Shaping a minibinder against a DUF596 protein

The target is a DUF596 domain-containing protein from Limnobaculum, and the sequence used here may be just one domain of it.

Target sequence: MDQFSYDENRRIFFEVLERLIKENRLKLHKKGELFSNSLDEQLTNFHREFPKTKDEMQDGLWFYFDECPAEPVWVLEDGSLEWA

The binder is a helical minibinder of 94 residues.

Starting design: GKTEEELKAEVLEVLRKIETMTPEEIRAKVEEEAKNLPPRWAKILRKAAKSFLRFLRLQNNPDGPDEALIDYARFKGLDGINEIPPEVMEEILS

Folding the sequences together gives this model.
Amino acid sequence: MDQFSYDENRRIFFEVLERLIKENRLKLHKKGELFSNSLDEQLTNFHREFPKTKDEMQDGLWFYFDECPAEPVWVLEDGSLEWA
Amino acid sequence: GKTEEELKAEVLEVLRKIETMTPEEIRAKVEEEAKNLPPRWAKILRKAAKSFLRFLRLQNNPDGPDEALIDYARFKGLDGINEIPPEVMEEILS
Repeated sequence: MDQFSYDENRRIFFEVLERLIKENRLKLHKKGELFSNSLDEQLTNFHREFPKTKDEMQDGLWFYFDECPAEPVWVLEDGSLEWA
Repeated sequence: GKTEEELKAEVLEVLRKIETMTPEEIRAKVEEEAKNLPPRWAKILRKAAKSFLRFLRLQNNPDGPDEALIDYARFKGLDGINEIPPEVMEEILS
């Protein structure tokens, strides 16, 4: 049994993600295109697609599937973007 | 041919091996292995490796630890959060 439940780990992921975006440390994109809709809409859409079960995460590989709707890009202190 | 479970296991094994390699070794290993994978799994391996390479780059960058933490959690899946030191996790959540 994990130290945290899957639901707790998912909640933590989104709390960290939301904080980083609000602090202008991170932006979301898909295939190089930054999302232009509101943060609330971006997080709602990501949460909707996020796997409901641990097995669907495919040992963490789900983040690299085409089905994952959002990818990160870092906002550096000089305002530039650090793409993957 | 190989089943999806076998392909997943191969990709995960490559990702485990690259954790101890230099960036140059990682790039060479990933291209070698990707040539022998179906296109979908080759893409998955390349994306995961790029994320790990970004993590390595940002570990030594004073401006980048939060991105590295997010990429680390994504690389390990949600179970990877359990490997984050408690004091770091408390700082992120505070």

The site on the target includes a helical face with F13, V16, L17 and L20, strand residues P72 and W74, and a patch formed by L61, F63, Y64 and F65. Charged residues such as R19, R25, K54 and E82 lie around these hydrophobic surfaces.

Nothing here is measured in a lab: the structures and the effect of every change come from computer predictions. In each round, a script makes one or two substitutions in the current lead, the best design so far, and the variant is compared with it. Substitutions always refer to the binder.

Round 1 pairs I44->W with R54->M. The change seems to hurt predicted binding badly, and the model can no longer place the binder with confidence. In the starting design, I44 on helix 3 rests against the target's Y64 and F65, while R54 lies against the target's W74 and A84. Tryptophan may be too bulky for the first spot, and methionine gives up a positive charge that can suit an aromatic neighbor. Either could be responsible.

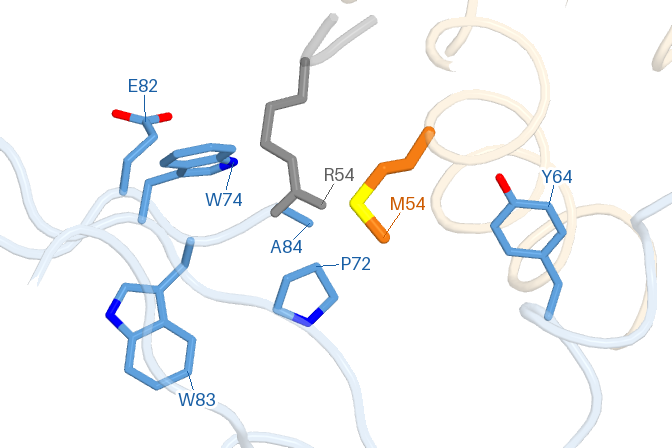
R54->M laid onto the earlier pose near target Y64, P72, W74, E82, W83 and A84, with the old side chain gray, the new one orange and target residues blue. The close-ups each come from a single predicted structure, whose polar contacts are dashed; the discussion ignores those that don't recur across predictions.

Round 2 tries A48->D with E91->D. Here's the deal with this variant: it is predicted to bind far worse, again without a reliable pose. A48, on helix 3, sits against the target's Y64, whereas E91 on helix 6 only grazes the target's R19. Pressing a carboxylate against an aromatic ring is costly because the charge loses its water, so A48->D is the likelier culprit, though it is not tested alone.

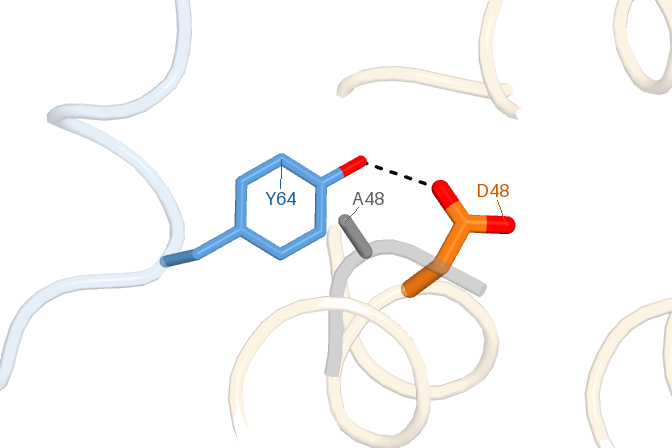
A48->D beside the target's Y64.

Round 3 brings S51->N and D66->M. Introduced into the starting design, they produce a large gain in predicted binding, and both are carried forward. Position 51 on helix 3 touches the target's Y64 before and after. Position 66 on helix 4 trades a salt bridge with the target's R25 for packing against its V16, R19 and L20. Methionine's flexible, greasy side chain suits that helical face, and the binder's E67 and L69 also pick up contacts with target L20 and V16, respectively. Farther off, the binder's K8 shifts from the target's D59 toward L61. Better hydrophobic coverage is a plausible explanation, but the credit belongs to the pair.

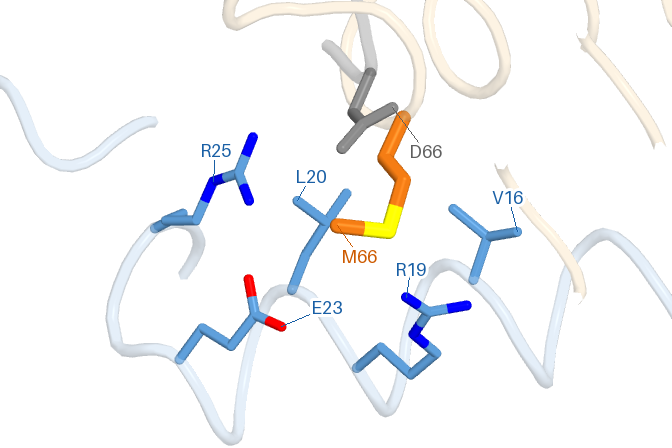
D66->M near target V16, R19, L20, E23 and R25, with the old binder laid onto the new pose.

Round 4 combines R57->I and E67->Y. The change seems to hurt a great deal, and the binder is predicted to sit in a different pose. R57 on helix 3 forms a salt bridge with the target's E82, while isoleucine finds no lasting partner. E67 on helix 4 lies against the target's L20 and W74 and pairs with its R25. The tyrosine ends up elsewhere, touching target F4 and hydrogen bonding to N9. Those new contacts belong to a poorer arrangement, so they are no sign that tyrosine fits.

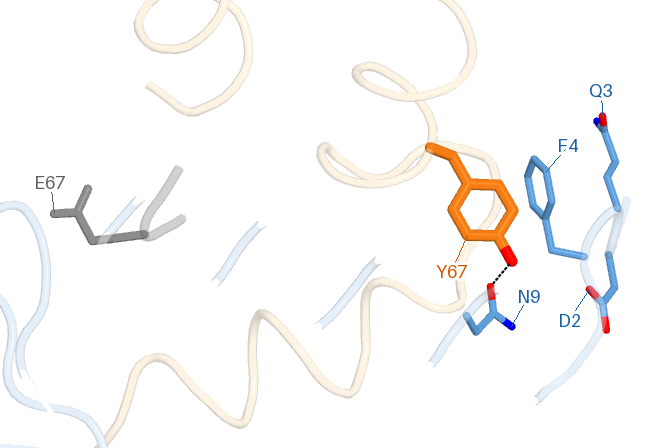
E67->Y near target D2, Q3, F4 and N9, with the old binder laid onto the new pose.

Round 5 tests R74->H. This variant is predicted to bind about the same, so the current lead stays. The binder's R74, on helix 4, lies among the target's F13, F63, Y64 and P72. Histidine keeps the packing with F13, F63 and P72 and meets Y64 through a backbone hydrogen bond. This ring-lined spot appears not to need arginine's full length or charge.

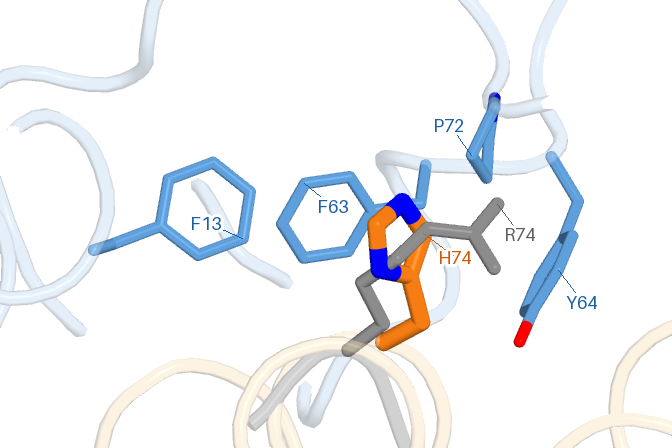
R74->H among target F13, F63, Y64 and P72.

Round 6 makes W41->M and F75->V. Introduced into the current lead, they produce a large loss in predicted binding. W41 on helix 3 leans on the target's F65, a contact methionine does not maintain. F75 on helix 4 only brushes the target, as does valine. Other contacts fade too, including binder K50 with target A84 and binder N82 with target N9. Both substitutions shrink an aromatic side chain, so they may disturb the binder's own packing as well as the interface.

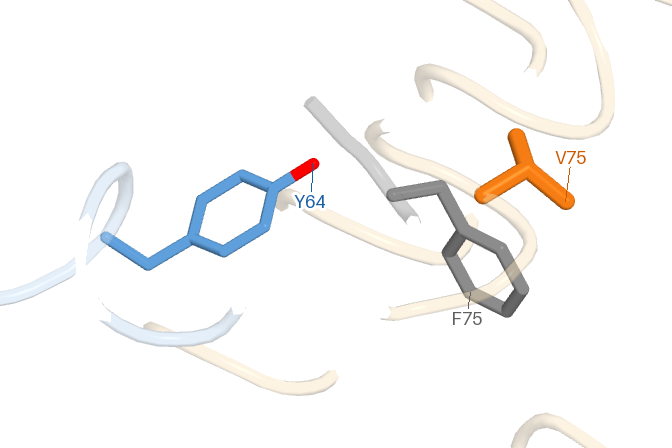
F75->V near the target's Y64.

Round 7 changes neighbors on helix 4, with L69->M and I70->T. The change seems to hurt severely, leaving no trustworthy prediction of the complex. In the current lead, L69 touches the target's V16, and I70 nestles among its F13, V16, L17 and W74. Threonine would put a hydroxyl into that oily hollow while filling less of it. That makes it the natural suspect, although the methionine may contribute.

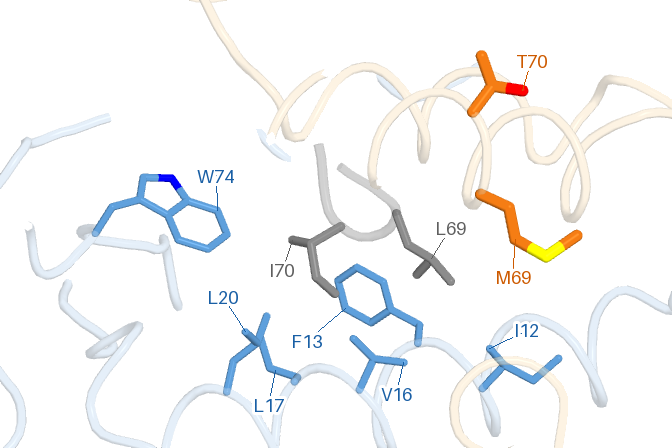
I70->T and L69->M laid onto the earlier pose near target I12, F13, V16, L17, L20 and W74.

Round 8 tries F75->Y with L78->M. The deal with this variant is that it is expected to bind far worse. L78 on helix 5 fits a pocket made by the target's Y6, N9, R10, F13 and F50. Methionine reaches the target's M57 but lets go of F13, and the binder's N82 loses touch with target Q3 and F4. Tyrosine at 75 stays marginal to the interface. Leucine's branched shape may fit the pocket better, or the added hydroxyl at 75 may be awkward within the binder.

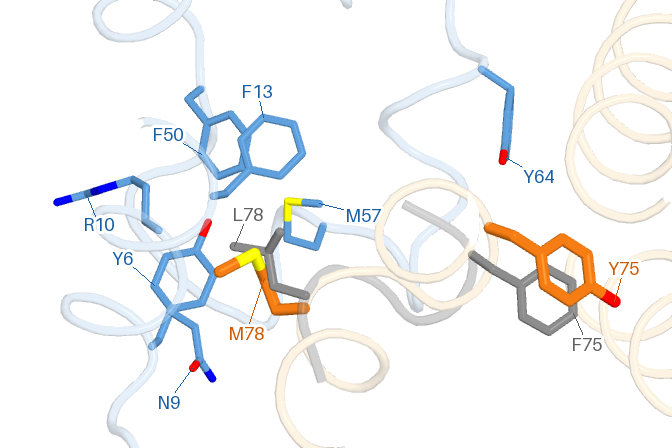
L78->M and F75->Y near target Y6, N9, R10, F13, F50, M57 and Y64.

Round 9 is V11->N alone. Introduced into the current lead, it produces a steep drop in predicted binding, and the pose becomes uncertain. V11 on helix 1 makes only glancing contact with the target's L61, too little to explain the result. Perhaps valine helps hold the binder's helices together, a job for which polar asparagine is poorly suited.

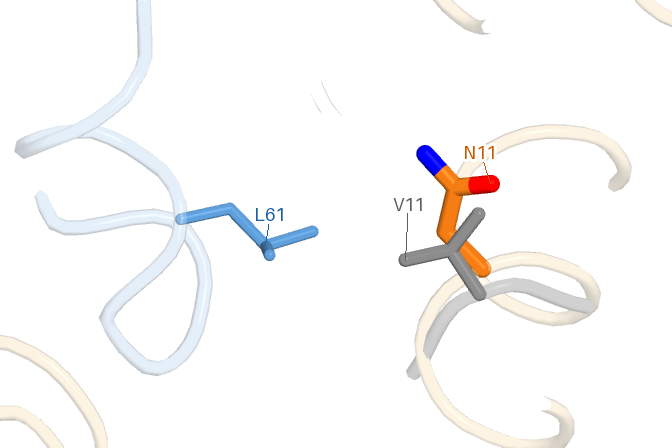
V11->N beside the target's L61.

Round 10 tests D71->S. The change seems to help, with a clear gain in predicted binding, and this variant becomes the current lead. Position 71 on helix 4 just skims the target's W74 as either residue, so the contacts do not explain the gain. One possibility is that a small neutral side chain is easier than a charged one to accommodate at the edge of a hydrophobic interface.

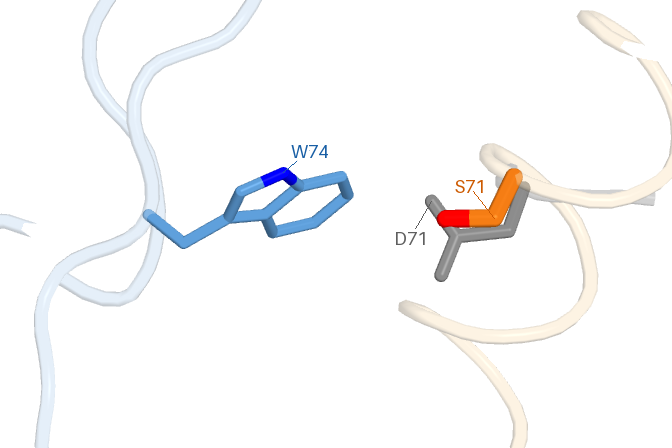
D71->S beside the target's W74.

Round 11 makes I70->L. The variant is predicted to bind about as well as the current lead and is not kept. Leucine retains the target's F13, L17 and W74 and exchanges V16 for L20, while the binder's I81 gains contact with target I12. The hollow seems to accept either shape of a similarly sized hydrophobic residue, which fits the suspicion about threonine in round 7.

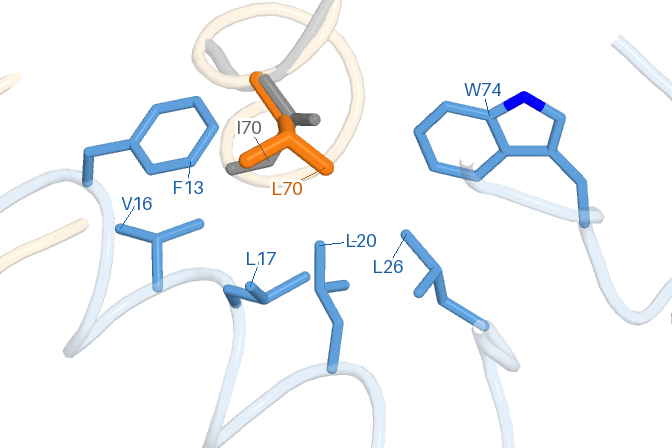
I70->L among target F13, V16, L17, L20, L26 and W74.

Round 12 combines I70->L with R74->L. Introduced into the current lead, they produce no net change in predicted binding. Leucine at 70 now touches only the target's F13 and W74. Leucine at 74 keeps target F13, F63 and P72 and the backbone hydrogen bond with Y64, though it no longer lies against that tyrosine. Nonpolar side chains appear to cover this surface adequately even as individual contacts drop away.

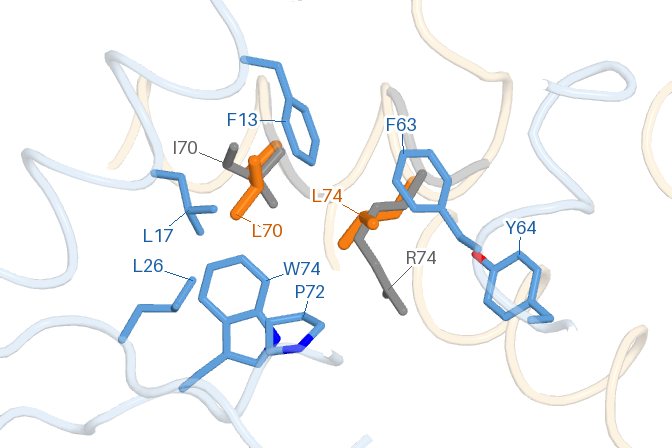
R74->L and I70->L near target F13, L17, L26, F63, Y64, P72 and W74.

Round 13 tries R27->I. The change seems to do nothing to predicted binding. Position 27 is on helix 2, and neither residue makes a persistent contact with the target, so the added hydrophobic surface has nothing there to cover.

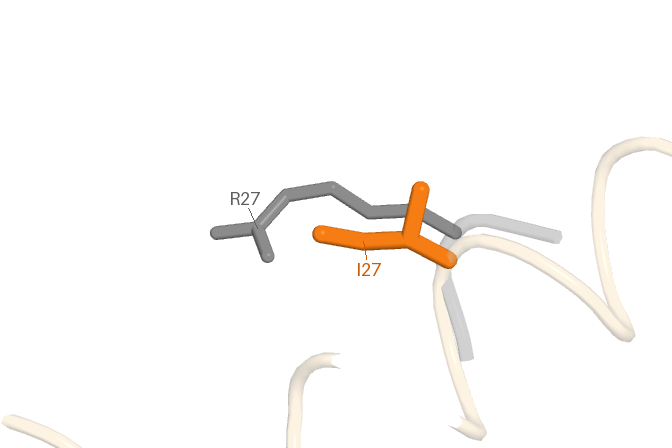
R27->I, with no target residue close enough to be drawn.

Round 14 takes R74->L by itself. Here's the deal: predicted binding is about the same. Leucine gives up packing with the target's F13 and Y64 but keeps F63, P72 and the backbone hydrogen bond with Y64. Arginine, histidine and leucine all share those remaining contacts, which suggests that occupying the spot matters more than carrying a charge.

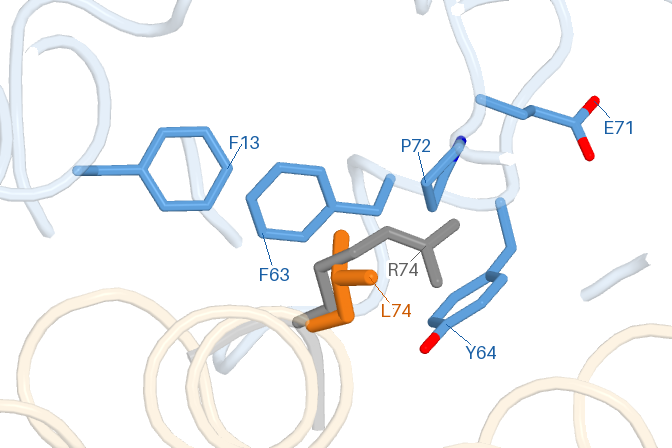
R74->L near target F13, F63, Y64, E71 and P72.

Round 15 tests D63->E, in the loop before helix 4. Introduced into the current lead, it leaves predicted binding essentially unchanged. The backbone hydrogen bond with the target's R25 survives, as it can when only a side chain changes. The longer glutamate comes near the target's like-charged E77, at no evident cost.

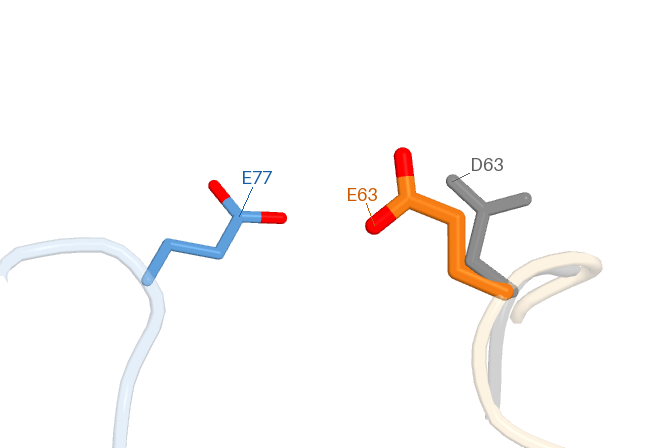
D63->E near the target's E77.

Round 16 pairs R27->I with Q59->K. The change seems to make no difference to predicted binding. Like position 27, position 59 on helix 3 has no regular partner on the target before or after, so the new positive charge has nothing to pair with.

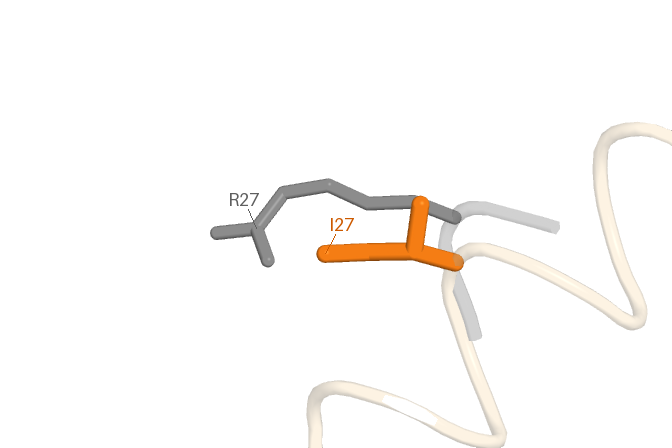
R27->I, with no target residue near enough to appear.

Round 17 makes R57->H. This variant is expected to bind about the same. Histidine loses the salt bridge with the target's E82 and finds no replacement, while the binder's I81 picks up target I12. The bridge appears dispensable, perhaps because exposed charges are already well served by water. That points toward E67->Y as the trouble in round 4, although isoleucine at 57 is never tested alone.

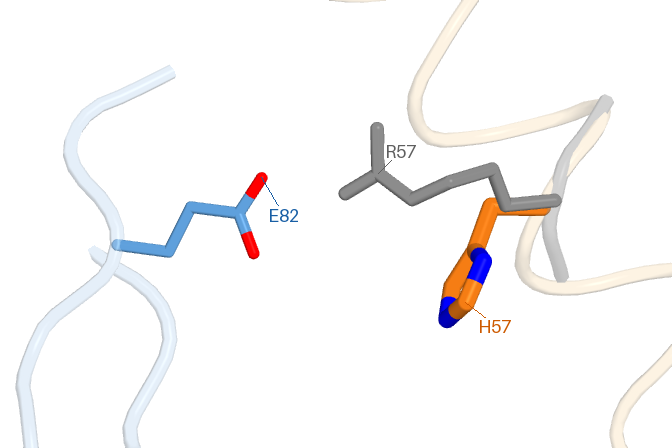
R57->H near the target's E82.

Round 18 brings L78->W and D79->G, both on helix 5. Introduced into the current lead, they produce a large loss in predicted binding. Tryptophan keeps leucine's packing partners and adds the target's M57, but the backbone hydrogen bond with target N9 disappears, as does the hydrogen bond from binder N82 to N9. Glycine removes the salt bridge with the target's K54 and tends to loosen helices. An overfilled pocket, a floppier helix or the missing bridge could each contribute.

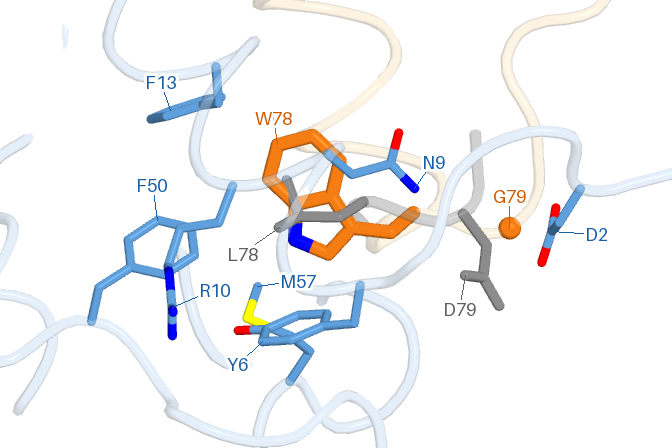
L78->W and D79->G near target D2, Y6, N9, R10, F13, F50 and M57.

The best design overall is the one from round 10, carrying S51->N, D66->M and D71->S. It is predicted to bind far better than the start, with a confidently modelled interface in which N51 also hydrogen bonds to the target's Y64.

Final design: GKTEEELKAEVLEVLRKIETMTPEEIRAKVEEEAKNLPPRWAKILRKAAKNFLRFLRLQNNPDGPMEALISYARFKGLDGINEIPPEVMEEILS

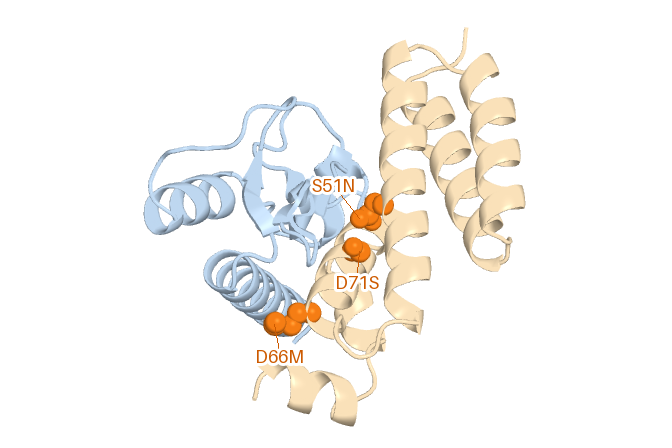
The whole final complex, with the target pale blue, the binder pale orange and the side chains that differ from the start as orange spheres.

What the predictions favor against this target is a well-fitted hydrophobic center with polar contacts around it. Binder helix 4 carries much of that center: methionine at 66 and leucine at 69 cover the surface around target V16, and isoleucine or leucine at 70 sits against target F13 and W74. Position 74 accepts arginine, histidine or leucine against target F63 and P72, while serine is preferred to aspartate at 71. On helix 3, the favored design presents W41, I44, a small A48 and N51 to the target's Y64 and F65, with R54 against its W74. On helix 5, it places L78 in the pocket by target Y6 and F50, with D79 paired to target K54.

The predictions argue against asparagine in place of the binder's V11. With less certainty, because these changes come in pairs, they also discourage polar or charged residues at 48 and 70, bulkier ones at 44, 67 and 78, glycine at 79, and replacing W41 or F75. Binder positions 27, 57, 59 and 63 tolerate the substitutions tried in rounds 13, 15, 16 and 17, but none of those brings a predicted gain.